# Substitutions in a minibinder against a DinB-like domain-containing protein

The target is a DinB-like domain-containing protein.

Target sequence: MQEMETFLRNFSHVPDDKLTWTPAPTAKSALRVAAHTALYYGRFAQMIRDRKLPMPENLTEWLAQRKAEEVAVTSREEVETIFRKGADEVLAALDSLTPEDVASTLESGQGWSMPMTWLMKLPGWHATLHTGQIDFLQTCWGDEEVYVG

Starting binder: SQKELVKSVAKQVAAEVAREIGLEDKAKFMKKAVDKFKEVMGGSASDEDIEYAKKVINAEYSFRVFMDMQQ

Predicted structure:
């Protein structure tokens, strides 16, 4: 939860006229990064809740659908709403785990596996990674401040 | 051992192909990585070794796709 609050605090300092700005055609804007990060909290919650890792049959279609979901998020208010809902879902999913669940390993079915303890850490790690991306974008327009609270 | 060598080379070629063409086209990825595996091994890989290498390459691809989903 602290990782979400840090992300949202840093994101709140992105000026409105910079929300959709990108440093290059292939780079994500601050709004796109925020939408992506917010949506992934719910996706990690689903993985933890279901004790399953997603293995899509059609990767191209799956990626296109996820990009479309990110594009559909157009405001700071939507980002915060999605993020906070996803964080509540992560907490609920974590609360549902027994000690046996926590000790378990999730099989991908593709020849690799992941401990539940690693999956439990992914939401926080993911938010922290993308906070760094927001910080980088801010330096691109001259904002070098570290927004710690 | 031969199995350890096969696994190591399979992982190496999977990493190289991921860097060269990315992960968007699984069929192209698998073909390119298997072809590179055969080139690196020369005549040293049996049919059984090649089948094992395909499994290792598929696992590497799948794991990289899962991790890439987060970016």
């Amino acid at each position: 939860m602290q990782e979400m609050e840090t992300f949202l605090r840093n994101f709140s300092h992105v000026p409105d006229d910079k929300l959709t700005w990108t440093p290059a055609p292939t780079a994500k804007s601050a709004l796109r990064v925020a939408a992506h990060t917010a949506l992934y909290y719910g996706r990690f919650a689903q993985m933890i809740r279901d004790r399953k890792l997603p293995m899509p049959e059609n990767l191209t279609e799956w990626l296109a659908q996820r990009k479309a979901e990110e594009v559909a998020v157009t405001s700071r208010e939507e980002v915060e709403t999605i993020f906070r809902k996803g964080a509540d879902e992560v907490l609920a999913a974590l609360d549902s785990l027994t000690p046996e669940d926590v000790a378990s390993t999730l099989e991908s079915g593709q020849g690799w596996s992941m401990p539940m303890t690693w999956l439990m850490k992914l939401p926080g790690w993911h938010a922290t990674l993308h906070t760094g991306q927001i910080d980088f974008l801010q330096t691109c327009w001259g904002d070098e401040e570290v927004y710690v609270g | 051992s031969q199995k350890e060598l096969v696994k190591s080379v399979a992982k190496q070629v999977a990493a190289e192909v991921a860097r060269e063409i990315g992960l968007e086209d699984k069929a192209k990825f698998m073909k390119k990585a298997v072809d590179k595996f055969k080139e690196v091994m020369g005549g040293s890989a049996s049919d059984e070794d090649i089948e094992y290498a395909k499994k290792v390459i598929n696992a590497e691809y799948s794991f990289r796709v899962f991790m890439d989903m987060q970016q």

All structures and effects on binding described here are computed predictions, not measurements.

## S62→A + F66→I

Problem: Before I order S62→A + F66→I, is it predicted to hurt binding?

Solution: Yes, predicted binding suffers badly, so the starting binder remains the working design, the base for new variants. Binder S62 hydrogen-bonds to target W112, while F66 nestles among the target's M47, L53, M55, W112 and M114. Without the hydroxyl and the ring, the binder cannot be placed reliably. Either loss could be responsible.

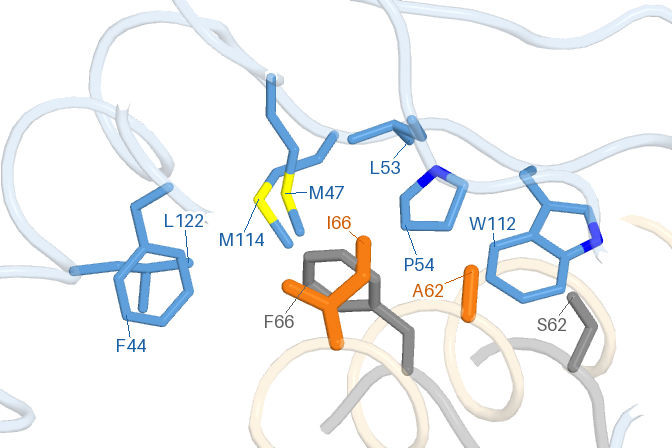
S62→A + F66→I near target M47, L53, W112 and M114, with old side chains gray, new ones orange and target residues blue. Throughout, dashed lines are the polar contacts of just the one model drawn; the description keeps to bonds found in a majority of the models.

## E24→K + N58→W

Problem: Could E24→K + N58→W cost the binder some of its grip?

Solution: No, the predicted grip tightens, and both substitutions enter the working design. On binder helix 3, N58 only grazes target Q110, whereas tryptophan hydrogen-bonds to it. Binder V65 also shifts from target L59 to M55. Loop position 24 makes no lasting contact before or after, so W58 is the likelier contributor, though neither substitution is tested alone.

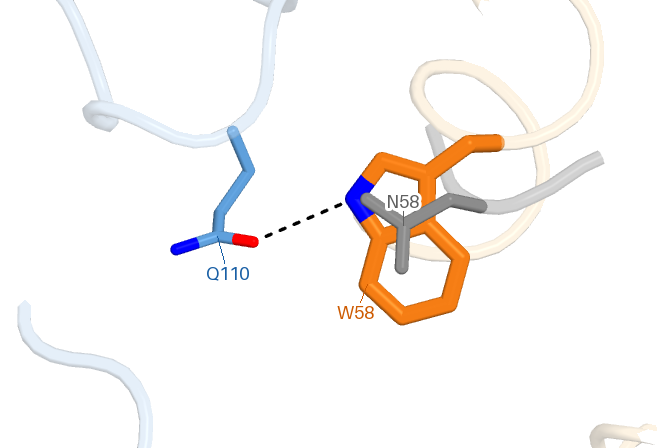
N58→W beside target Q110.

## F66→L + M69→Y

Problem: What is the verdict on F66→L + M69→Y?

Solution: Highly detrimental to predicted binding, so the working design stands. Binder M69 lies against target P56, L59 and W62, with its backbone bonded to Y40. The variant has no dependable placement. Leucine may underfill the hydrophobic pocket around F66, or rigid tyrosine may not fit where methionine bends.

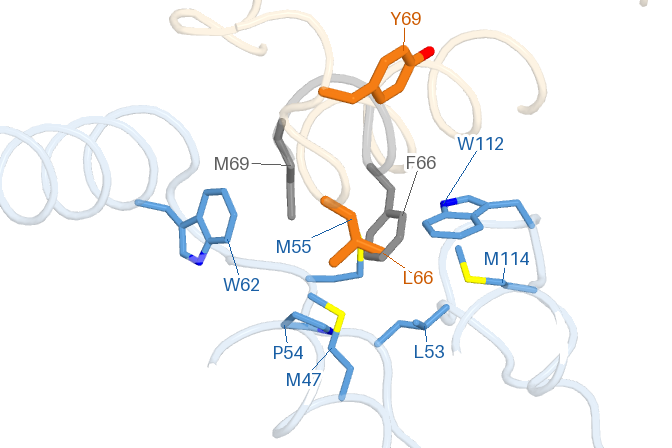
F66→L + M69→Y among target M47, L53, M55, W62 and W112.

## S62→M

Problem: Does the S62→M variant represent an improvement in binding?

Solution: No, a large predicted regression, and it is set aside. Binder S62 sits against target Q110 while bonding to W112. Methionine is longer and has no hydroxyl, and no convincing complex emerges, which suggests a tight site suited to a small polar side chain.

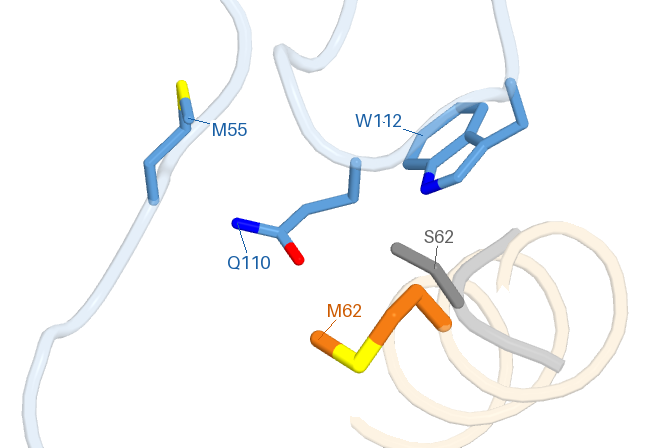
S62→M near target M55, Q110 and W112.

## Q70→Y

Problem: Does Q70→Y raise, lower or preserve binding?

Solution: It lowers predicted binding, so Q70 stays. Both residues rest on target Y40 and F44 and bond through their backbone to H36 and H126. Tyrosine even adds packing against target H126, so the contacts do not explain the decline.

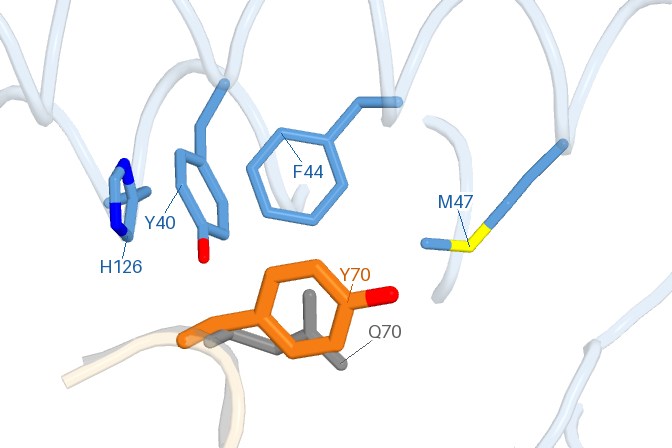
Q70→Y among target Y40, F44, M47 and H126.

## F66→V

Problem: Before F66→V goes on the order sheet, should I expect it to hurt binding?

Solution: Yes, predicted binding suffers severely, and F66 is retained. Short, branched valine probably cannot span the pocket that phenylalanine fills between target M47, L53, M55, W112 and M114. This substitution alone is enough to leave the binding mode uncertain.

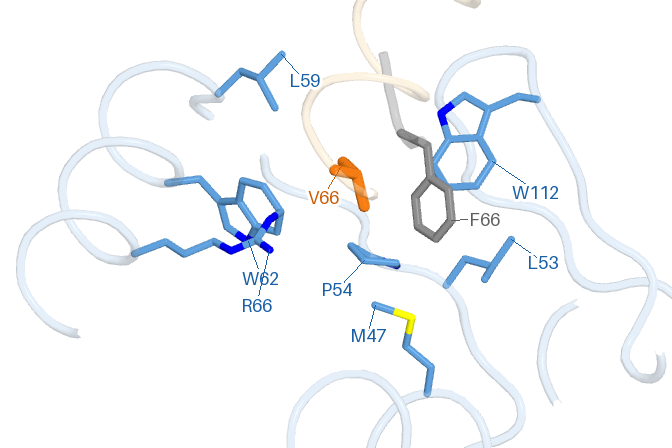
F66→V near target M47, L53, P54 and W112.

## A59→G + S62→A

Problem: Could A59→G + S62→A loosen the binder's hold?

Solution: Yes, the modelled hold loosens greatly, and the pair is discarded. The binder gives up the A59 methyl that meets target G111 and the S62 hydroxyl that bonds to target W112, and it finds no reliable position. Glycine may also destabilize helix 3, but these effects cannot be separated.

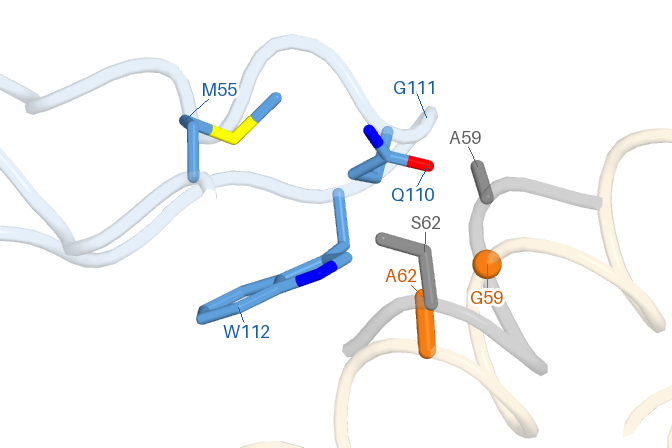
A59→G + S62→A beside target M55, Q110, G111 and W112.

## V65→M + Q71→R

Problem: Verdict on V65→M + Q71→R?

Solution: Detrimental in the prediction, so neither is kept. Binder residue 65 switches from target M55 to L59, and residue 71 trades packing on target L129 for a backbone hydrogen bond to H36. Binder F66 also leaves target M47 for P54. The end of the helix may be seated less well, through either substitution.

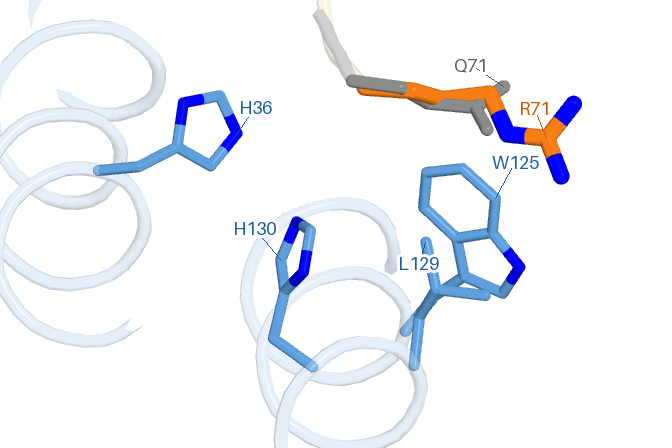
Q71→R near target H36, W125, L129 and H130.

## F66→V + Q71→Y

Problem: Is F66→V + Q71→Y an improvement in binding?

Solution: No, it is a steep predicted regression, and the working design is unchanged. No trustworthy complex shows whether tyrosine keeps the contact that binder Q71 makes with target L129. F66→V is already very damaging alone, and the terminal tyrosine does not rescue it.

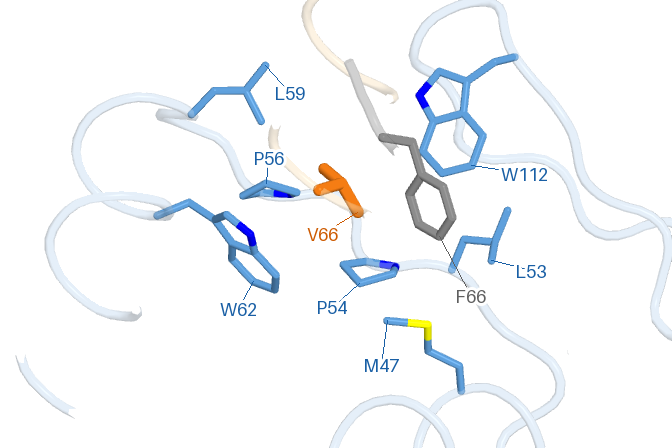
F66→V with target M47, L53, P54, W62 and W112.

## S62→Y

Problem: Is binding raised, lowered or preserved by S62→Y?

Solution: Predicted binding is sharply lowered, so serine stays. The variant cannot be docked with confidence. Tyrosine retains a hydroxyl but carries it beyond a bulky ring, probably too far out to copy serine's bond to target W112. As with methionine, space beside target Q110 seems limiting.

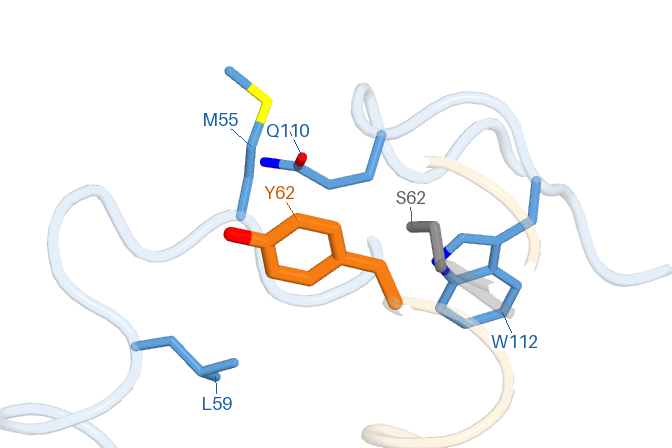
S62→Y near target M55, L59, Q110 and W112.

## D68→F

Problem: Before I order D68→F, does it look likely to hurt binding?

Solution: No, it actually helps predicted binding and joins the working design. D68, on binder helix 3, has no stable partner on the target, whereas phenylalanine reaches target L59 and L63. Covering these leucines with a nonpolar ring plausibly explains the gain.

Elsewhere, binder K26 gains a hydrogen bond to the backbone of target E57, and binder W58 settles against target M55 and Q110. Binder F66 and M69 lose touch with target M55 and L59, respectively.

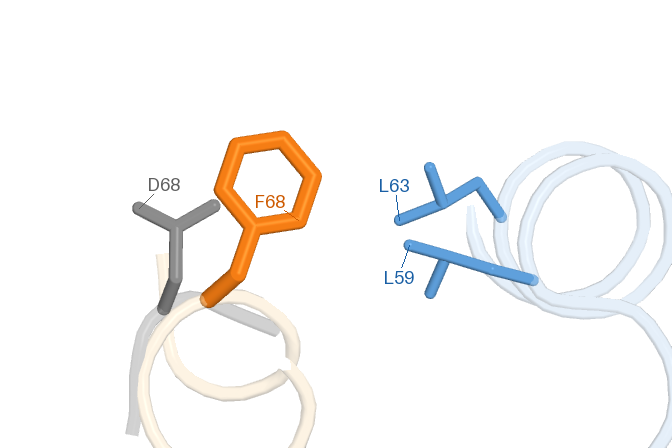
D68→F beside target L59 and L63.

## L23→A + F68→L

Problem: Might L23→A + F68→L cost the binder some grip?

Solution: Yes, the computed grip loosens markedly, and the pair is dropped. Leucine at binder position 68 no longer holds target L59 and L63, and alanine at loop position 23 loses a faint contact with L59. The contacts just gained by binder K26 and W58 also vanish. Position 68 may need reach as well as hydrophobicity, although L23→A could share the blame.

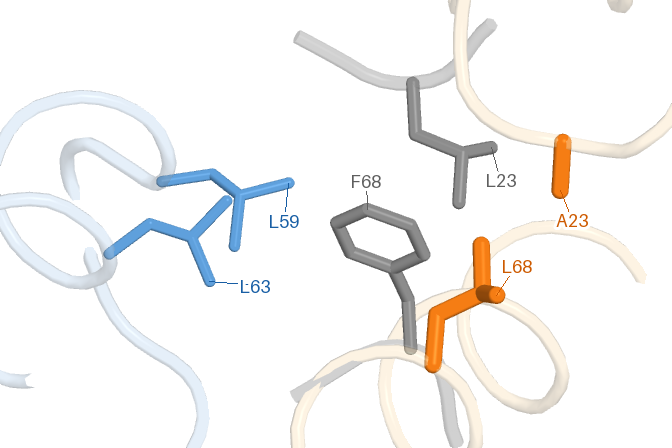
L23→A + F68→L near target L59 and L63.

## K26→H

Problem: What verdict does K26→H receive?

Solution: Strongly detrimental to modelled binding, so lysine remains. From binder helix 2, K26 forms a salt bridge with target E57 and hydrogen-bonds to its backbone. Histidine keeps neither, presumably because it is shorter and mostly uncharged. Binder W58, Y61 and S62 also lose contact with target M55, suggesting that lysine helps hold this target loop against the binder.

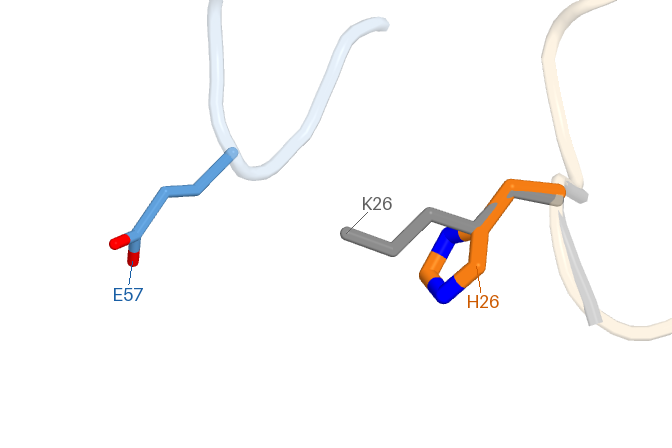
K26→H beside target E57.

## Q70→M

Problem: Does the Q70→M variant improve binding?

Solution: Yes, it is a predicted improvement and becomes the working design. Methionine keeps the packing on target Y40 and F44 and the backbone bonds to H36 and H126. It adds contact with target W125 and a backbone bond to H130, while binder M69 loses its backbone bond to target Y40. A flexible nonpolar chain seems to suit this aromatic pocket better than polar glutamine or bulky tyrosine.

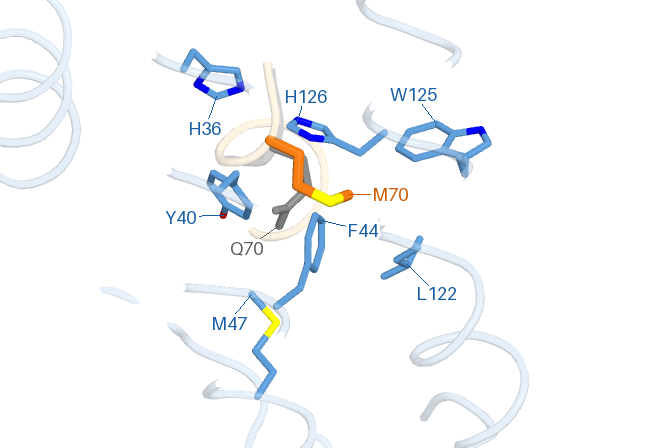
Q70→M among target H36, Y40, F44, W125 and H126.

## F63→K

Problem: Will F63→K raise, lower or preserve binding?

Solution: It roughly preserves predicted binding, and the working design keeps F63. Both side chains lean on target W112, so lysine's hydrocarbon stem can apparently stand in for the ring.

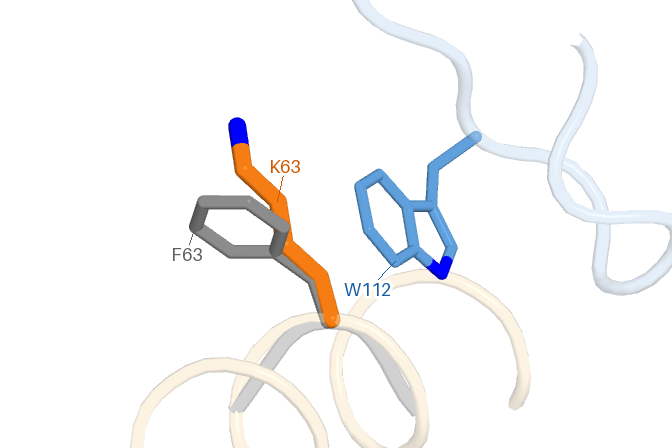
F63→K beside target W112.

## S62→N

Problem: Before I put S62→N on the order sheet, is it expected to hurt binding?

Solution: Yes, predicted binding suffers heavily, and S62 is kept. Asparagine bonds to the backbone of target Q110 but loses serine's bond to W112 and its contact with M55. Binder K26 also lets go of target E57. Polarity is evidently not enough, as even this modest enlargement seems to disturb the fit.

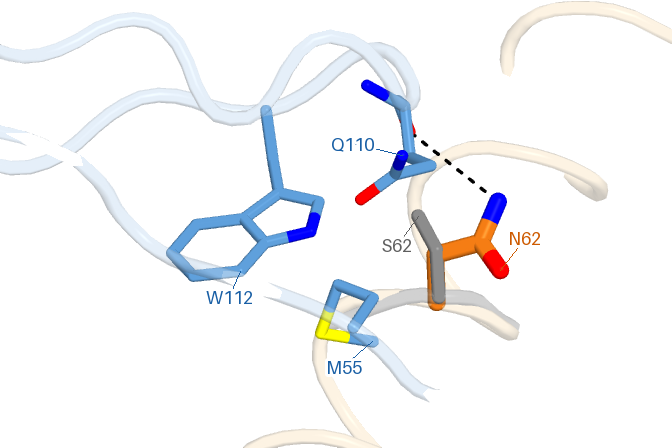
S62→N near target M55, Q110 and W112.

## V34→T + W58→Y

Problem: Could V34→T + W58→Y weaken the binder's grip?

Solution: Yes, the predicted grip loosens, and neither is adopted. Position 34, on binder helix 2, has no persistent target contact either way. Tyrosine at 58 still touches target Q110 but loses tryptophan's hydrogen bond to it and the packing on M55. Binder S62 gains a bond to Q110, yet K26 releases target E57 and Y61 leaves target M55. The smaller ring is the likelier cause, though V34→T could affect the binder's fold.

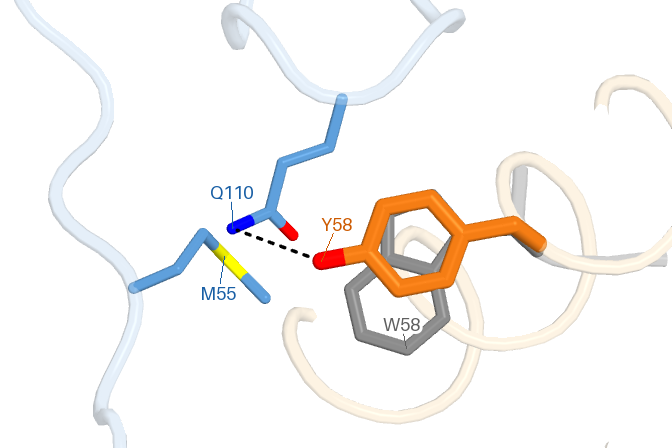
W58→Y beside target M55 and Q110.

## E24→K + N58→W + D68→F + Q70→M

The best design overall carries these four substitutions. Its predicted binding is far better than the starting binder's, and its interface is modelled with confidence.

Final binder: SQKELVKSVAKQVAAEVAREIGLKDKAKFMKKAVDKFKEVMGGSASDEDIEYAKKVIWAEYSFRVFMFMMQ

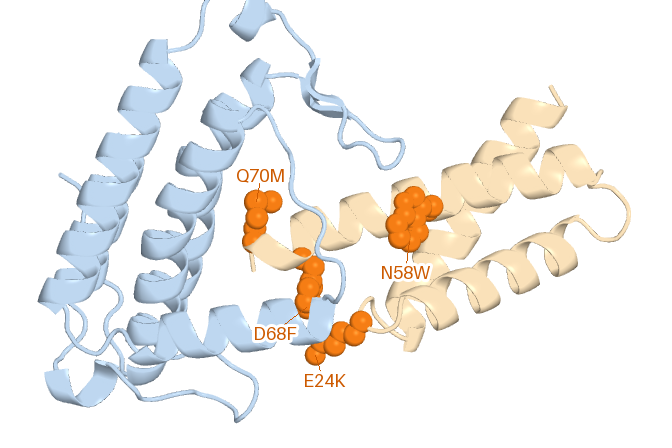
The whole final complex, with the target pale blue, the binder pale orange and side chains that differ from the start as orange spheres.

## What does this target want from a binder?

The predictions favor a largely hydrophobic face on binder helix 3, built around a small serine at 62 and a large phenylalanine at 66. S62 hydrogen-bonds to target W112, while F66 fills the pocket lined by target M47, L53, P54, W112, M114 and L122.

Around this core, they favor phenylalanine at 68 over target L59 and L63, and flexible methionine at 70 among target Y40, F44 and W125, with its backbone bonded to the nearby histidines. The target loop bearing M55 and E57 appears best served by a long, positive lysine at binder position 26 and probably by tryptophan at 58, which also bonds to target Q110. Binder position 63 is more tolerant, accepting lysine or phenylalanine.

The predictions argue against larger residues at 62, valine at 66, histidine at 26 and tyrosine at 70. Alanine at 62, other aliphatic residues at 66, leucine at 68 and the changes at 23, 34, 59, 65, 69 and 71 also fare poorly, but they are tested only in pairs, so their individual costs remain uncertain.